Scientist: The target is a type II toxin-antitoxin system RelE/ParE family toxin from Paraburkholderia: MLSIAAERYVDAIVDFCMSLQTFAARGVAREDLLPGLRITHFRKRAIIAYLLDDETVSIVGVFFGGHDYETALGSEEG

The starting antibody Fv, numbered sequentially along each chain, is: VH: EVQLVESGGGLVQPGGSLRLSCAASGFDFNNNLVTWVRQAPGKGLEWIGYIYGADGNTYYASWAKSRSTISRDTSKNTVYLQMGSLRAEDMAVYYCARFDLDDMMGMDAWGQGTTVTVSS VL: AIRMTQSPSSFSASTGDRVTITCQASESVGFRVSWYQQKPGKAPKLLIYYADDLESGVPSRFSGSGSGTDFTLTISSLQPEDFATYYCAQRPSSTSLETVFGGGTKVEIK

All structures and binding changes here are computed predictions, not observations.

Do the heavy-chain mutation H:L101Y and the light-chain mutation L:Y50R make the binder stick better?

Colleague: No, predicted binding is worse. H:L101 originally rests against the target's F23 and R26 (target residues carry no prefix), while L:Y50 hydrogen-bonds to R8, D11 and A12. The variant cannot be placed reliably, so its contacts and the mutation responsible are unclear.

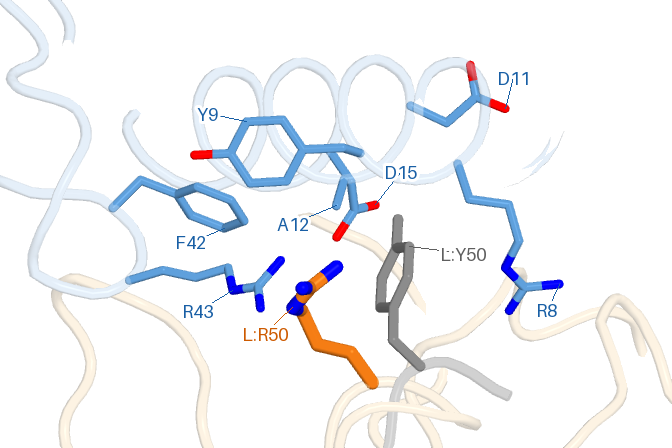
L:Y50R near target R8, D11, A12 and D15, with the old side chain gray, the new one orange and target residues blue. These views use one predicted model apiece and draw its polar contacts as dashes; a bond that most other predictions lack is treated as absent in the text.

Scientist: Do H:L33F and L:R32P leave binding unchanged?

Colleague: No, modelled binding goes down. Beforehand, H:L33 meets F23 and L:R32 only grazes D15. Phenylalanine might crowd F23, or proline might distort CDR-L1, but there is no dependable pose to check either idea.

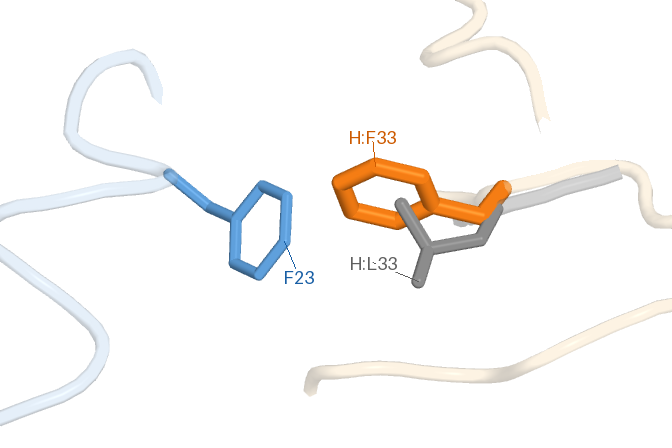
H:L33F beside target F23, with the variant laid onto the earlier design's pose.

Scientist: Is the design with H:N31S and L:S93P worth pursuing?

Colleague: Yes, it is predicted to bind better and becomes the best design so far. L:S93 hardly reaches D15, whereas proline lies against S19 and F23. The smaller H:S31 keeps little of asparagine's contact with R26. Nonpolar cover for F23 may help, though neither mutation is tested alone.

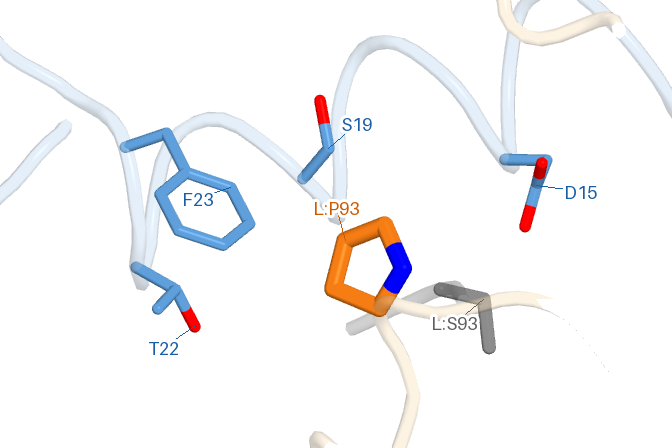
L:S93P with target D15, S19, T22 and F23.

Scientist: Does adding H:Y50N and H:Y52R strengthen binding?

Colleague: No, it makes predicted binding far worse. Both CDR-H2 tyrosines press against F23, and H:Y52 hydrogen-bonds to the backbone of F23 and A25. The replacements have no trustworthy pose, but stripping two aromatic rings from around a phenylalanine probably dismantles its pocket.

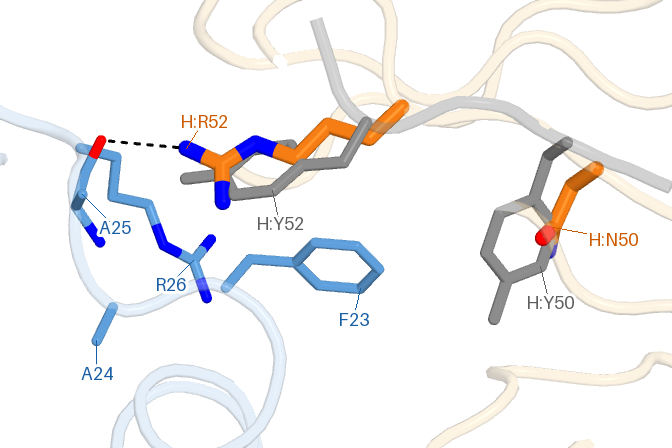
H:Y52R and H:Y50N with target F23, A24, A25 and R26.

Scientist: Does binding stay the same with H:A54G and H:D103Q?

Colleague: No, computed binding goes up, and both mutations carry forward. H:Q103 keeps the backbone hydrogen bond to R43 and adds packing against it, perhaps through its longer side chain. Glycine largely gives up A25, which H:Y52 now covers. H:D102 also gains a salt bridge to R26, although L:P93 loses its contacts with S19 and F23.

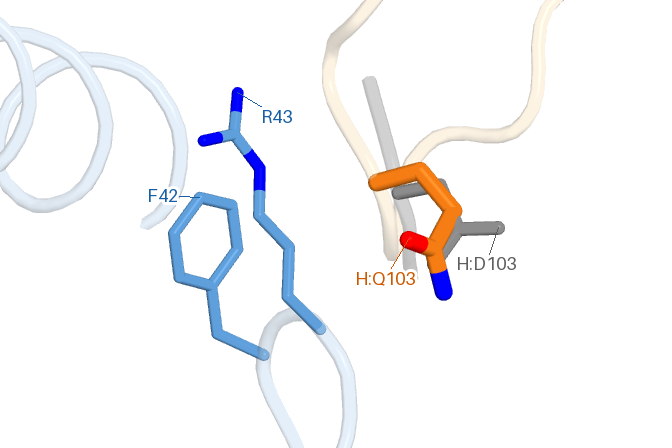
H:D103Q with target F42 and R43.

Scientist: Is H:S31A with H:L101E worth pursuing?

Colleague: No, it is expected to bind far worse. H:S31 only brushes R26, while H:L101 in CDR-H3 sits against both F23 and R26. Putting a charge beside the F23 ring seems the likelier problem, but the mutations come together and no reliable pose emerges.

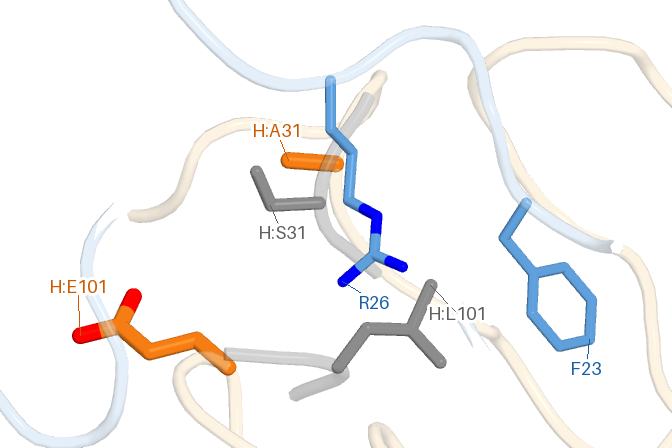
H:L101E and H:S31A near target F23 and R26, with the variant laid onto the earlier design's pose.

Scientist: Do H:Q103D and L:D53E tighten binding?

Colleague: No, they weaken it in the prediction. Returning to H:D103 preserves the backbone hydrogen bond to R43 but loses the packing. L:E53 keeps aspartate's charge yet drops its salt bridge to R8 and merely skims R43. The H:D102 bridge to R26 also disappears. Geometry apparently matters as well as charge near these arginines.

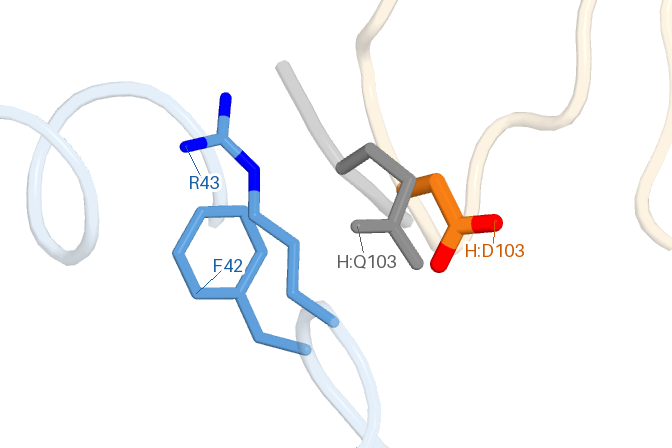
H:Q103D with target F42 and R43.

Scientist: Do H:G54Y and H:D102M leave binding where it is?

Colleague: No, predicted binding falls. Tyrosine gains contact with A25. Methionine lies against R26 and G27, but gives up aspartate's salt bridge to R26, contact with F16 and backbone hydrogen bond with R43. The new packing may not repay those losses.

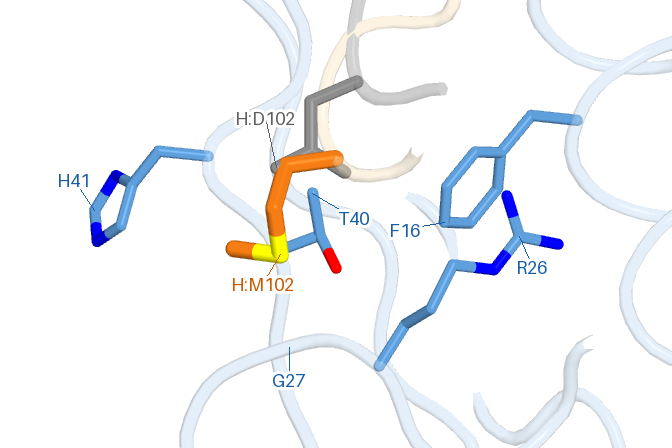
H:D102M with target F16, R26, G27, T40 and H41.

Scientist: Is the H:Q103R and L:L97I design worth taking further?

Colleague: No, it is modelled to bind worse. Arginine keeps glutamine's contacts with R43, and isoleucine meets F23 as leucine does, so the contacts do not explain the drop. Repulsion between H:R103 and R43 is one possibility.

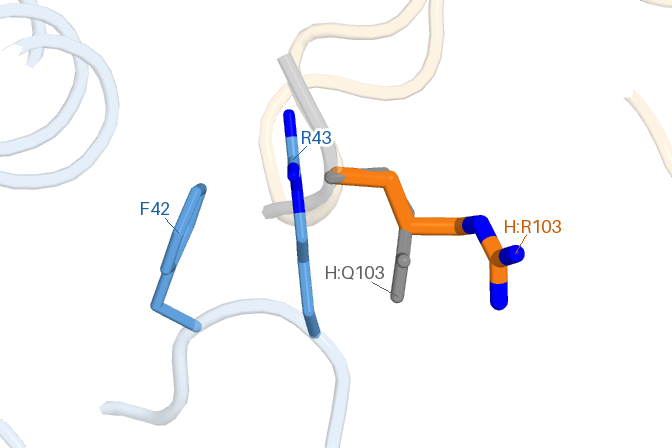
H:Q103R with target F42 and R43.

Scientist: Do L:D52E and L:P92E make the binder hold on better?

Colleague: Yes, predicted binding improves, making this the best design so far. L:D52 scarcely reaches R8, while glutamate, one carbon longer, lies against it and forms a salt bridge. Neither L:P92 nor L:E92 makes lasting target contact, but nearby L:S94 gains a backbone hydrogen bond to D15. Either mutation could therefore contribute.

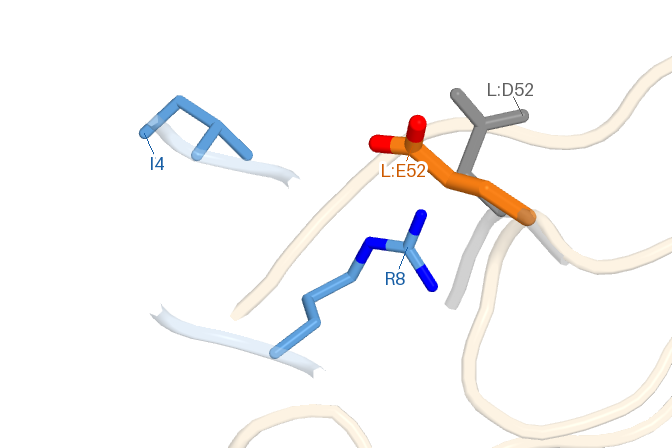
L:D52E with target I4 and R8.

Scientist: Do L:Y50G and L:E98P leave binding unchanged?

Colleague: Yes, computed binding is about the same, and neither is kept. Glycine loses the tyrosine's packing and hydrogen bonds along R8, D11 and A12, retaining only a faint touch on R8. Neither L:E98 nor L:P98 engages the target steadily. The contacts do not explain why so large a loss costs so little.

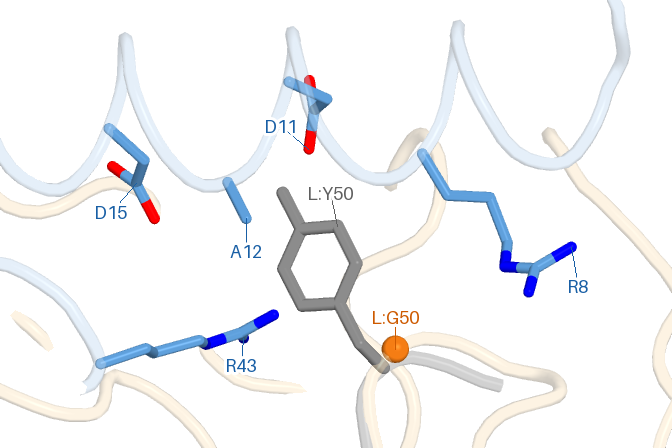
L:Y50G with target R8, D11, A12, D15 and R43.

Scientist: Is L:S96R with L:E98P worth pursuing?

Colleague: No, it is predicted to bind worse. L:S96 has no stable contact, and arginine only grazes T22 and F23, while L:P98 again finds no steady partner. Elsewhere, H:N30 loses A25 and H:S31 loses R26, suggesting a shifted fit that new light-chain bonds to D15 fail to offset.

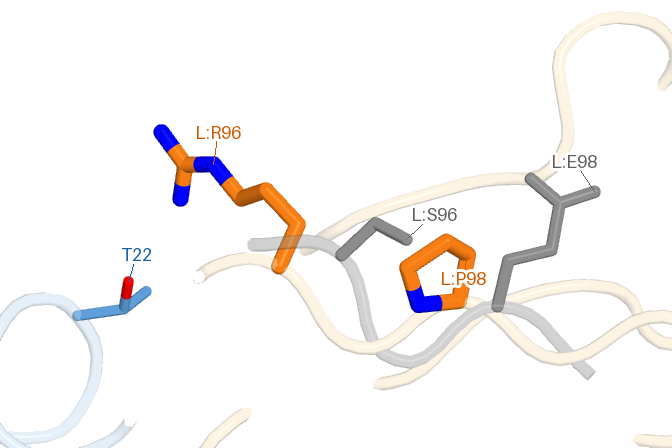
L:S96R and L:E98P with target T22.

Scientist: Do H:S31Q and L:R91Y improve binding?

Colleague: No, they make modelled binding worse. Glutamine makes less contact with R26 than serine does here. Neutral tyrosine loses the L:R91 salt bridge to D15 and finds no lasting contact. L:R32 picks up a bridge to D15, apparently without making up the difference.

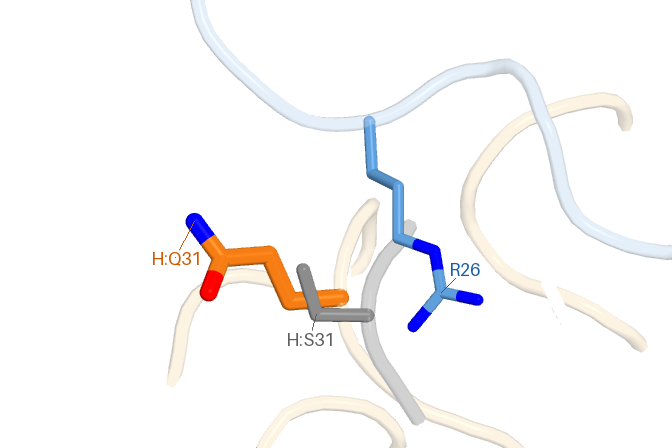
H:S31Q with target R26.

Scientist: Is binding unaffected by L:E52P and L:L97D?

Colleague: No, it is expected to go down. Proline still touches R8 but cannot form glutamate's salt bridge. Aspartate loses most of leucine's contact with F23, and a carboxylate is a poor partner for that nonpolar ring. Either loss could account for the result.

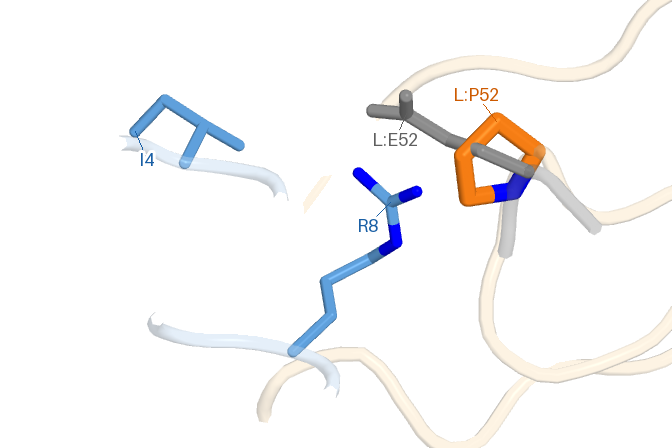
L:E52P with target I4 and R8.

Scientist: Is the design with L:R91H and L:S94D worth following up?

Colleague: No, its predicted binding is far worse. In the best design so far, L:R91 forms a salt bridge with D15, while L:S94 hydrogen-bonds to its side chain and backbone and touches S19. Neither replacement holds steady contact. Aspartate probably repels D15 just as histidine removes a dependable positive partner.

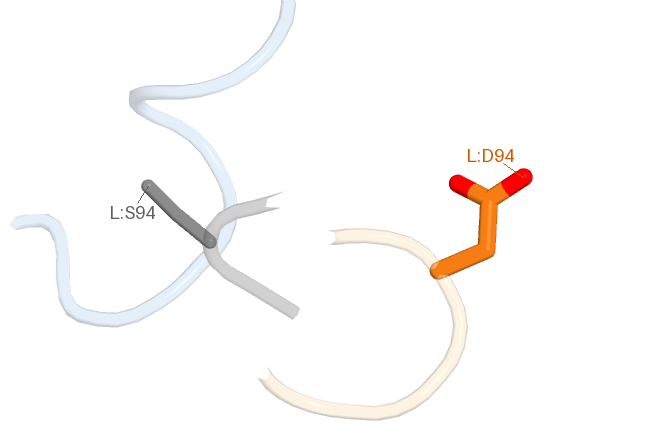
L:S94D, with the old binder laid onto the new pose and no target residue close enough to be drawn.

Scientist: Do L:Y50R and L:E52Y make the binder stick better?

Colleague: No, computed binding gets worse. L:R50 forms salt bridges with D11 and D15 but gives up the tyrosine's hold on R8. L:Y52 still rests on R8 without glutamate's salt bridge, and L:Y49 loses R43. The losses around R8 may outweigh the new charge pairs.

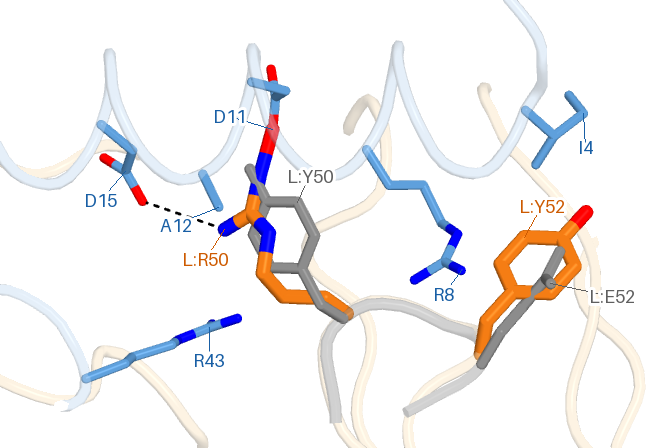
L:Y50R and L:E52Y with target R8, D11, A12, D15 and R43.

Scientist: Which design is best overall?

Colleague: The one carrying H:N31S, H:A54G, H:D103Q, L:D52E, L:P92E and L:S93P. It is predicted to bind far better than the start, with moderate confidence in its interface: VH: EVQLVESGGGLVQPGGSLRLSCAASGFDFNSNLVTWVRQAPGKGLEWIGYIYGGDGNTYYASWAKSRSTISRDTSKNTVYLQMGSLRAEDMAVYYCARFDLDQMMGMDAWGQGTTVTVSS VL: AIRMTQSPSSFSASTGDRVTITCQASESVGFRVSWYQQKPGKAPKLLIYYAEDLESGVPSRFSGSGSGTDFTLTISSLQPEDFATYYCAQREPSTSLETVFGGGTKVEIK

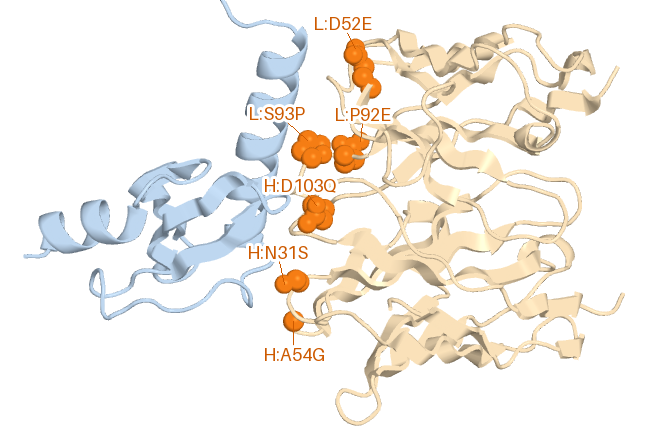
The final complex, with the target pale blue, the binder pale orange and side chains that differ from the start as orange spheres.

Scientist: What does this target want from a binder?

Colleague: The predictions favor aromatic and nonpolar side chains around F23, supplied by H:L33, H:Y50, H:Y52, H:L101 and L:L97. They also favor well-placed opposite charges: H:D102 for R26, L:E52 and L:D53 for R8, and L:R91 for D15, supported by the small hydrogen-bonding L:S94. R43 is held by the CDR-H3 backbone and neutral H:Q103. L:Y50 seems less essential than its contacts suggest.

Since the mutations come in pairs, each preference is an inference. With that limit, the predictions favor keeping new charges away from F23, avoiding an acid beside D15, and preserving the existing salt bridges, where even swapping aspartate for glutamate can make or break the contact.